Biochemist: How does a nanobody hold a mostly helical surface where charged arginines lie among small alanines and greasy leucines? That is the problem posed by this site on a putative bacterial pterin-4-alpha-carbinolamine dehydratase.

The target sequence is: MRKRPSSRRVTKATPLPEADAARRLSAREARSRLQGLGGWTLKGGGIRKAYEFGDFLAAMRFVNRVASAAERACHHPDIDIRWNRVLLTLTTHDAGGLTSRDFALAGSCDRLAAAIS

The starting nanobody is: QVQLQESGGGLVQPGGSLRLSCAASGFTSGDAEWSWVRQAPGEGREWVSTIFAILGLTYYADSVEGRFTIARDNVKNTLYLLMDSLKSDDTAVYYCARSDIPSSGGEYQYWGQGTQVTVSS

Predicted starting complex, target first:
């Protein structure tokens, strides 16, 4: 007889019932969302940012934290790692463009990067 | 018109617990970065915790991780901060802060008036 840990409602990970959460954003909406983010730019239907760290191990710590967040969010960036530089690209393939999820994950990644430096 | 209203502050002994609430009204957008930020007397603002609710992601300052829990009630549009194992260093005015656009720099569009938490040593 094995006992599973009981769950509590305090940590329930239920996405907000956003009417527009999965909606493809217009170019105007995307530009407006970018104003709150430093270093992110529009590229080919997505947004992207290059991060630079002090060495390769710091870059890899960042990548591993991003991977963890992406798995929990069920939303994954393209990740290009070149020594101490990491390029993240975000888009929502199912929507054919950018959604609020892309911008939320971009903000989350910036917060993770700040914790490395 | 957008408003944030905090409640639940008070005086507690070290090791005690409190639950702060932040009721949001007047919002027409559901995509929000919601945070708790605190300010002790004579000090700058200190980020405490953030929730990215659309992603189900939560983050905590090192000073509070393991002791504090941020949560959101989707029906009531209310943000909570459950504070356990309180220390005198946690004494501060706690602000609820929210943005419709996630922000890298901790600049928030909307702020509450704050609720005082006092932990007497």
């Amino acid at each position: 007889m094995r006992k599973r840990p009981s769950s509590r409602r305090v940590t329930k990970a239920t996405p907000l019932p956003e009417a527009d959460a999965a909606r493809r954003l217009s170019a105007r909406e995307a530009r407006s969302r970018l104003q709150g983010l430093g270093g992110w730019t529009l590229k080919g239907g997505g947004i992207r940012k290059a991060y630079e760290f002090g060495d390769f191990l710091a870059a890899m710590r960042f990548v591993n934290r991003v991977a963890s967040a992406a798995e929990r969010a069920c939303h994954h960036p393209d990740i290009d790692i070149r020594w101490n530089r990491v390029l993240l690209t975000l888009t929502t393939h199912d929507a054919g463009g950018l959604t609020s999820r892309d911008f939320a994950l971009a903000g989350s990644c910036d917060r993770l990067a700040a914790a490395i430096s | 018109q957008v408003q944030l209203q905090e409640s639940g502050g008070g005086l507690v002994q070290p090791g005690g617990s409190l639950r702060l609430s932040c009721a949001a009204s007047g919002f027409t957008s559901g995509d929000a970065e919601w945070s708790w930020v605190r300010q002790a007397p004579g000090e700058g603002r200190e980020w405490v915790s953030t929730i990215f609710a659309i992603l189900g992601l939560t983050y905590y300052a090192d000073s509070v991780e393991g002791r504090f829990t941020i949560a959101r009630d989707n029906v009531k549009n209310t943000l909570y901060l459950l504070m356990d194992s309180l220390k005198s260093d946690d004494t501060a005015v706690y602000y609820c802060a929210r943005s419709d656009i996630p922000s890298s720099g901790g600049e928030y569009q909307y702020w509450g008036q704050g609720t005082q938490v006092t932990v007497s040593s």

Structural biologist: All structures here are computed, so every effect on binding is a prediction, not a measurement. Numbering runs sequentially along each chain, without an antibody scheme. The nanobody's binding loops, CDR1, CDR2 and CDR3, all reach the target. Each mutant is built on and compared with the current lead, initially the starting design.

Biochemist: The binder's G105, in CDR3, has no steady target contact. Is G105P predicted to make a stronger binder, a weaker one, or no change?

Structural biologist: A much weaker one is predicted, with no reliable bound position. Proline restricts the backbone and may deny this loop a shape it needs.

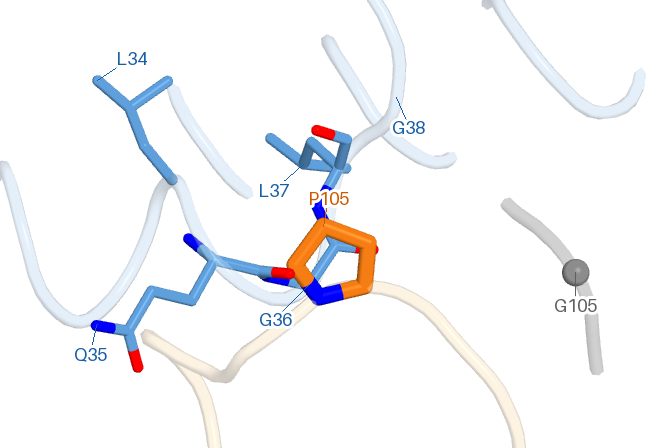
G105P overlaid on the earlier pose near target residues L34 to G38, with the old residue gray, the new orange and the target blue. These views use one predicted model apiece and draw its polar contacts as dashes; the text follows the consensus of the predictions, so the two can differ.

Biochemist: In CDR2, L57 rests against the target's A69, R72 and A73. Would L57V hurt the grip?

Structural biologist: Yes, predicted binding falls sharply, and the placement becomes uncertain. Valine is shorter and branches nearer the backbone, so it probably fits that helix poorly.

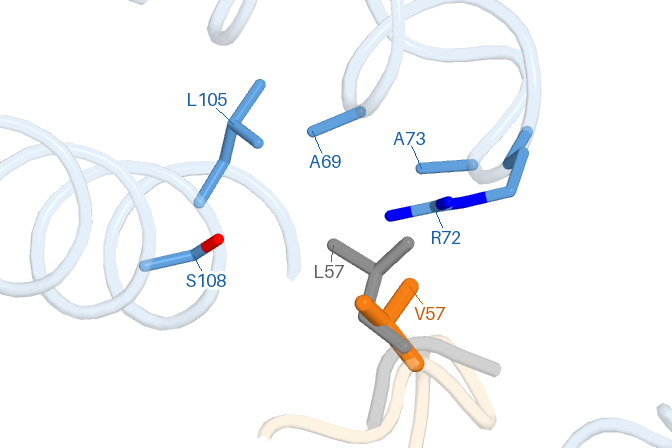
L57V overlaid on the earlier pose beside target A69, R72 and A73.

Biochemist: I101 in CDR3 leans on the target's R33. Is weaker binding predicted for I101Y?

Structural biologist: No, better binding is predicted, and this becomes the current lead. Tyrosine still meets R33 while the binder shifts. Its flat ring may offer arginine a better surface.

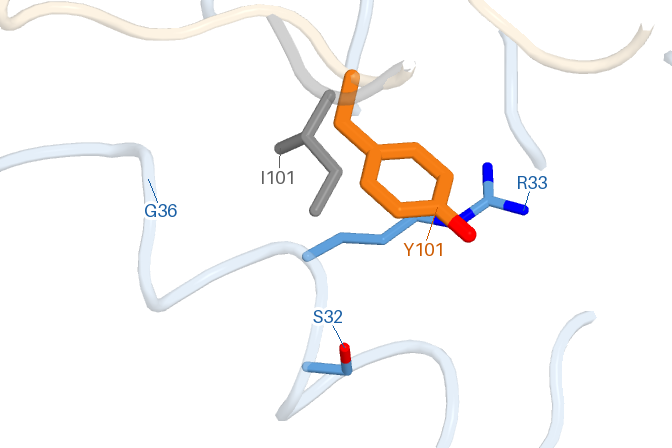
I101Y with target S32, R33 and G36.

Biochemist: T28 in CDR1 makes no lasting target contact. Is binding gained or reduced with T28Y?

Structural biologist: Neither; it's predicted to be about the same. The binder moves, but tyrosine finds no steady partner either. We keep T28.

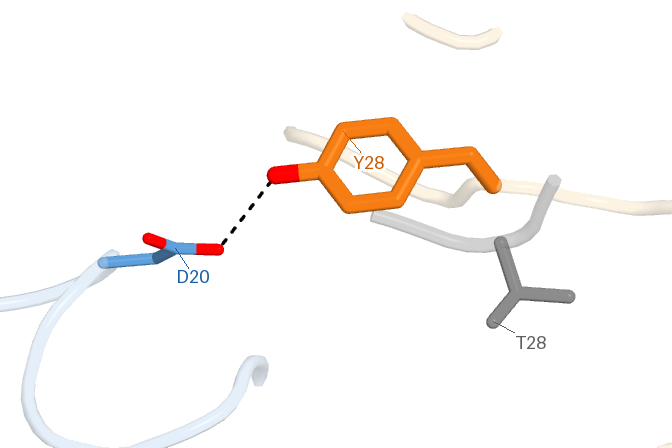
T28Y with target D20.

Biochemist: F52 in CDR2 covers the target's G107, S108 and R111. Say what F52P does to the interaction.

Structural biologist: It greatly loosens the modelled interaction, leaving no convincing complex. Glycine and serine leave room for a ring to lie close to the helix. Proline probably loses that coverage and may distort the loop.

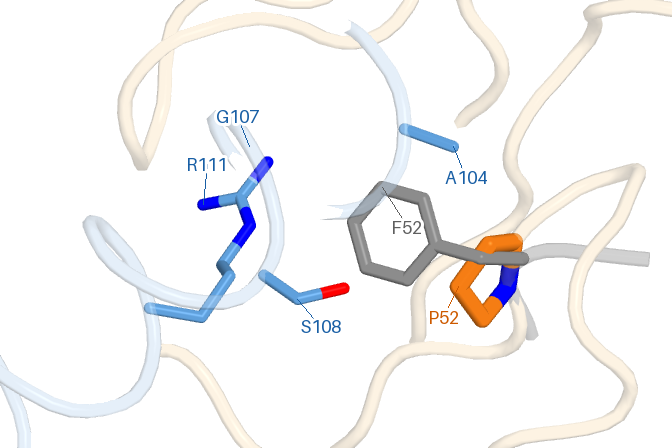
F52P with target A104, G107, S108 and R111.

Biochemist: G30 in CDR1 has no steady partner. S104 in CDR3 hydrogen-bonds to the target backbone at G36 and G38 and touches L37 and D110. Is G30R with S104D stronger, weaker or unchanged?

Structural biologist: Far weaker in the prediction, without a dependable pose. Aspartate could repel the target's D110, or arginine could crowd CDR1, but the pair doesn't separate those effects.

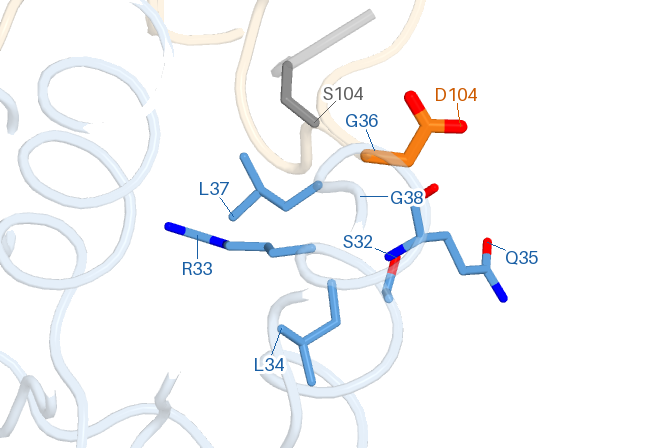
S104D overlaid on the earlier pose near target residues S32 to G38.

Biochemist: I54 in CDR2 touches the target's A21 and S100. Would I54H weaken the hold?

Structural biologist: Yes, a large loss is predicted, and no clear binding arrangement emerges. A polar, flat histidine may be a poor replacement for hydrocarbon beside that alanine.

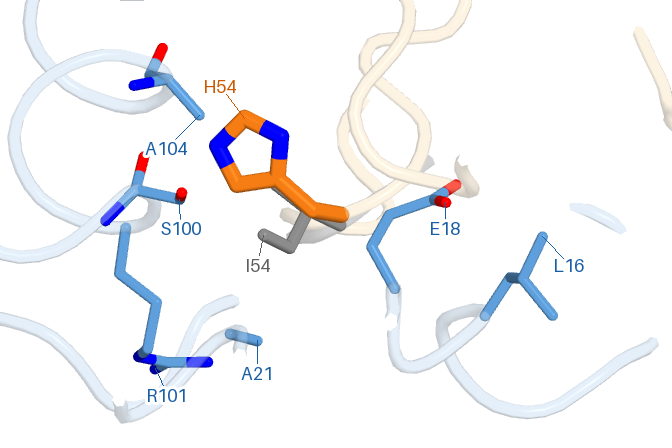
I54H overlaid on the earlier pose near target A21, S100 and R101.

Biochemist: Back to the binder's G30, which lacks a steady contact. Would you expect G30S to bind less well?

Structural biologist: No, I'd expect better binding, and it joins I101Y in the current lead. The pose adjusts, and serine just grazes the target's P17 and D20. Such light contacts explain little, though replacing glycine might steady the loop.

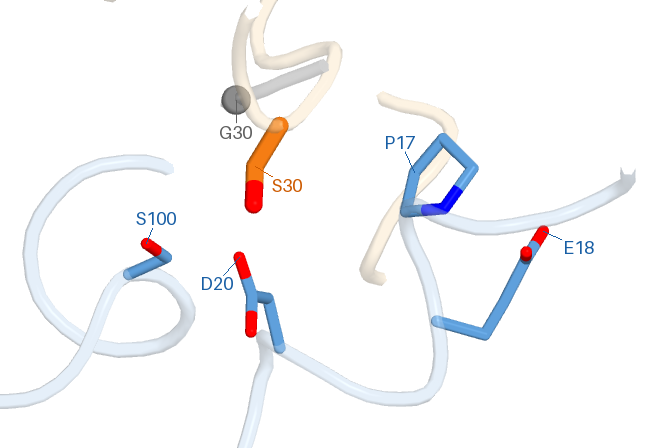
G30S with target P17, E18, D20 and S100.

Biochemist: The binder's S104 now hydrogen-bonds to the target's D110 as well as G36 and G38, and touches L37. Is binding gained or reduced with S104Q?

Structural biologist: Reduced, by prediction. Glutamine keeps the other contacts but loses the D110 bond. The binder shifts, and its framework N74 gains a hydrogen bond to the target's T14 backbone. The longer side chain may fit this spot less comfortably.

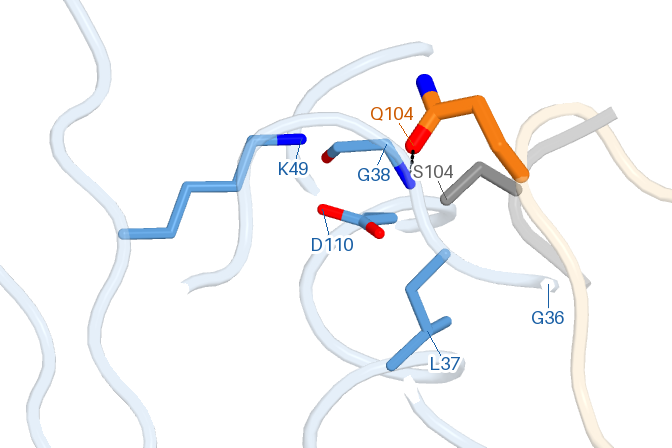
S104Q with target G36, L37, G38 and D110.

Biochemist: Neither G105 nor E107 in CDR3 holds a steady target contact. What does G105P with E107R do?

Structural biologist: It tightens the predicted interaction, and both swaps enter the current lead. P105 settles against the target's D110 and R111, while R107 brushes G36. The binder's I54 loses target S100, and its S104 loses L37 and the D110 bond, so that bond is dispensable here. Proline alone fared badly earlier; E107R, the intervening swaps, or both may help accommodate it.

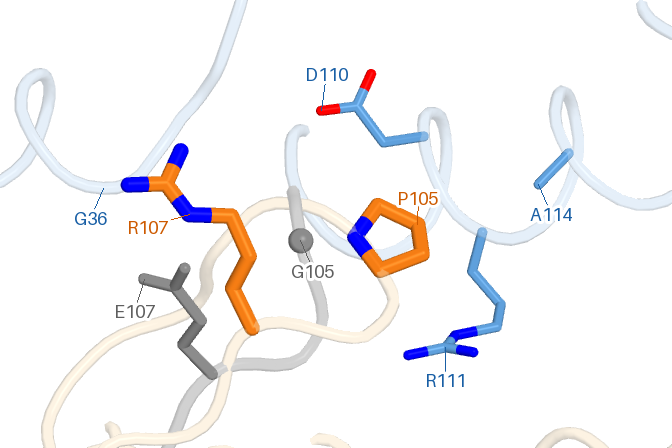
G105P and E107R with target G36, D110, R111 and A114.

Biochemist: In CDR2, L57 still meets the target's A69, R72 and A73, while T58 has no steady partner. Sort L57I with T58V: stronger, weaker or unchanged?

Structural biologist: Weaker, as modelled. Isoleucine keeps the same neighbours and valine finds none. The pose moves, and the binder's Y59 gains a hydrogen bond to target S108. As with L57V, branching near the backbone may fit poorly, though T58V could also be responsible.

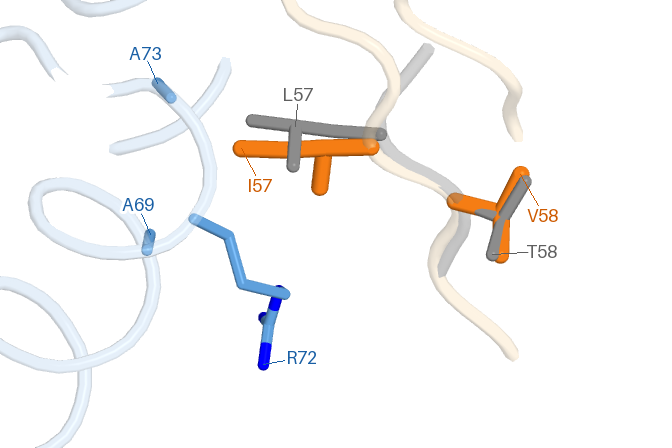
L57I and T58V near target A69, R72 and A73, with the old binder overlaid on the new pose.

Biochemist: The binder's Y101 lies against target R33. Would reverting with Y101I hurt the grip?

Structural biologist: Yes, it's predicted to weaken it greatly. Isoleucine still touches R33, but the binder's D31 loses its salt bridge there and its hydrogen bond to target S100. The binder's I54 trades target A21 for L16, R101 and A104. Tyrosine may therefore support contacts beyond its own.

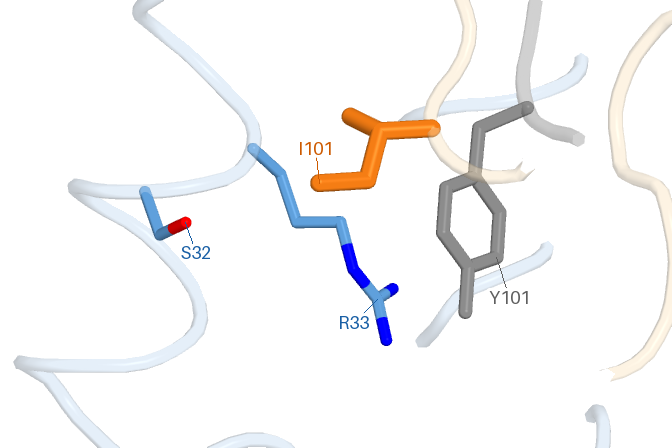
Y101I with target S32 and R33.

Biochemist: S30 in CDR1 now rests on the target's P17. Is S30M expected to bind less well?

Structural biologist: No, comparable binding is expected. Methionine touches target L16 instead, apparently an even exchange. The current lead keeps serine.

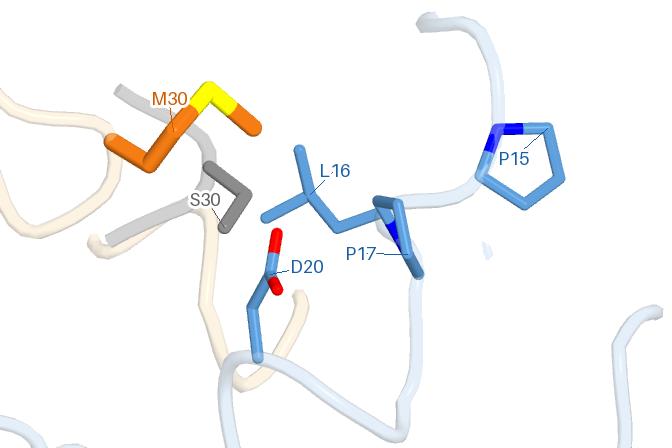
S30M with target P15, L16, P17 and D20.

Biochemist: With the binder's S30 on target P17 and its Y101 on R33, is binding gained or reduced by S30W plus Y101D?

Structural biologist: Predicted binding is heavily reduced, with no trustworthy placement. Aspartate could attract arginine but gives up the ring, and tryptophan may be too bulky. Either might account for the loss.

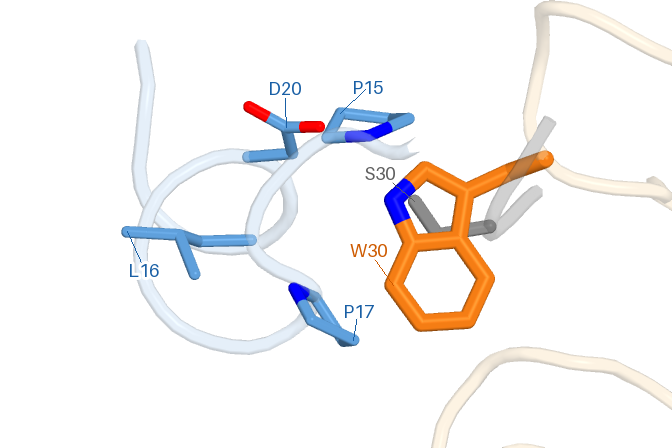
S30W overlaid on the earlier pose near target P15, L16, P17 and D20.

Biochemist: The binder's F52 currently lies over target G107 and S108. Say what F52L does.

Structural biologist: It loosens the computed interaction considerably. Leucine meets target A104 instead, and the binder shifts. Its L57 loses target A69 and its Y59 loses L112, although its I54 regains S100 and its S104 regains the D110 bond. Together with F52P, this suggests that the ring's shape matters beyond its greasiness.

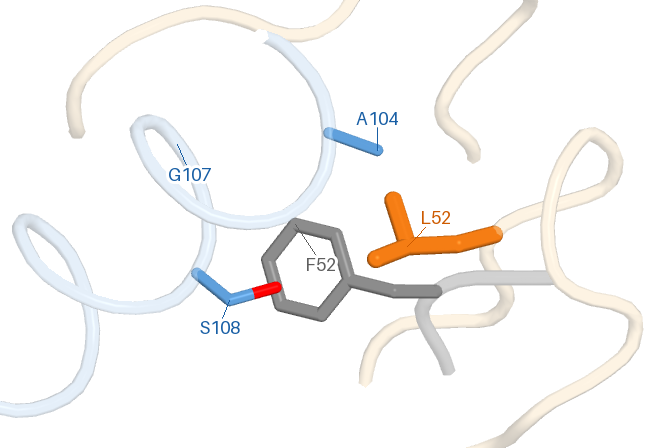
F52L with target A104, G107 and S108.

Biochemist: F27 in CDR1 has no steady target contact, while L55 in CDR2 nestles among the target's A73, R101, A104 and L105. Is F27Y with L55Q stronger, weaker or the same?

Structural biologist: Much weaker by prediction, with no well-defined complex. I suspect the polar glutamine in a largely nonpolar patch, but an effect of F27Y on its own loop can't be excluded.

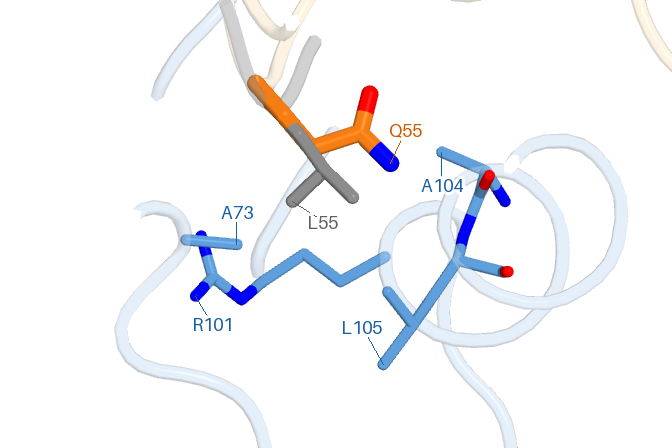
L55Q overlaid on the earlier pose among target A73, R101, A104 and L105.

Biochemist: In CDR3, S103 touches target G36, and S104 bonds to the backbone of G36 and G38. Would S103K with S104T hurt the hold?

Structural biologist: Yes, severely, the prediction says. The binder shifts, lysine only skims target Q35, G36 and L37, and threonine grazes G36 without those bonds. The binder's P102 also loses target F103. One or both larger side chains may prevent a close approach.

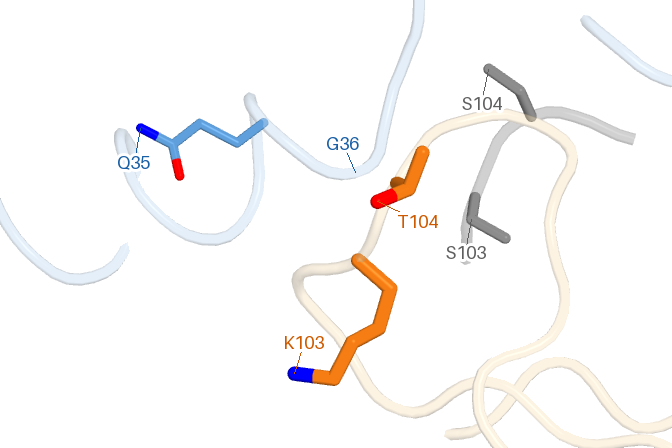
S103K and S104T near target Q35 and G36, with the old binder overlaid on the new pose.

Biochemist: Take the binder's Y101 again, against target R33. Would Y101S be expected to bind less well than the current lead?

Structural biologist: Yes, weaker binding is predicted. Serine still touches R33, presumably over less surface. The loss is milder than with isoleucine, so size alone doesn't explain this position.

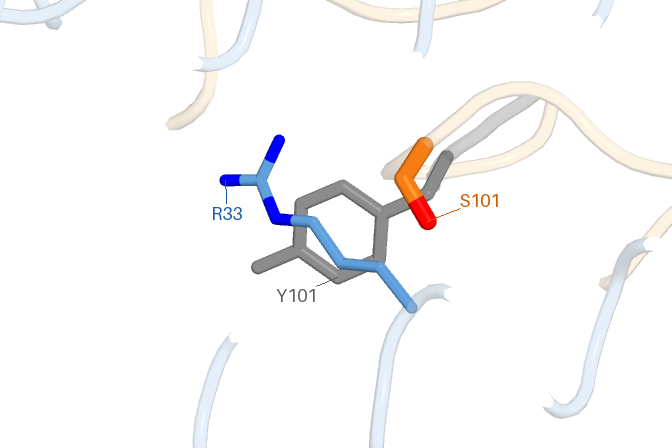
Y101S with target R33.

Biochemist: E33 in CDR1 forms a salt bridge with the target's R111. Is binding gained or reduced with E33Y?

Structural biologist: Greatly reduced in the prediction, and the binder has no reliable seat. Tyrosine removes the negative charge and adds bulk, and either could disrupt the fit around R111.

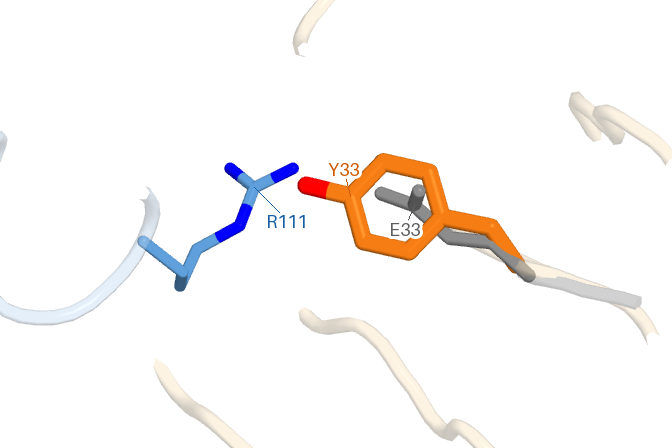
E33Y overlaid on the earlier pose beside target R111.

Biochemist: Which design comes out best overall?

Structural biologist: The one carrying G30S, I101Y, G105P and E107R. It's predicted to bind far better than the start, with moderate confidence in the modelled interface.

Its sequence is: QVQLQESGGGLVQPGGSLRLSCAASGFTSSDAEWSWVRQAPGEGREWVSTIFAILGLTYYADSVEGRFTIARDNVKNTLYLLMDSLKSDDTAVYYCARSDYPSSPGRYQYWGQGTQVTVSS

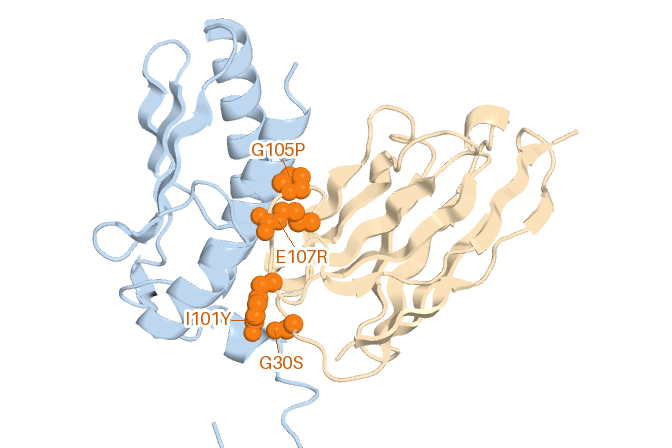
The whole final complex, with the target pale blue, the binder pale orange and side chains that differ from the start as orange spheres.

Biochemist: So what does this target want from a binder?

Structural biologist: The predictions favor a nonpolar CDR2 face shaped to the helices: an aromatic F52 over target G107 and S108, an aliphatic I54 against A21, and leucines at 55 and 57 around A73. They favor acidic partners for the arginines, with binder E33 meeting target R111 and binder D31 meeting R33, though D31 is never swapped. The binder's W47, Y59 and Y108 also surround R111, and are likewise untested.

In CDR3, they favor tyrosine at 101 against target R33 and small serines at 103 and 104 beside the G36 to G38 backbone. Proline at 105, against target D110 and R111, is favored only in the later design that also carries R107. In CDR1, position 28 tolerates tyrosine, and position 30 accepts serine or methionine. The changes to avoid are removing the rings at 52 and 101, replacing the acid at 33, putting polar groups at 54 or 55, branching near the backbone at 57, and enlarging the serines at 103 and 104, with less certainty wherever swaps come only in pairs.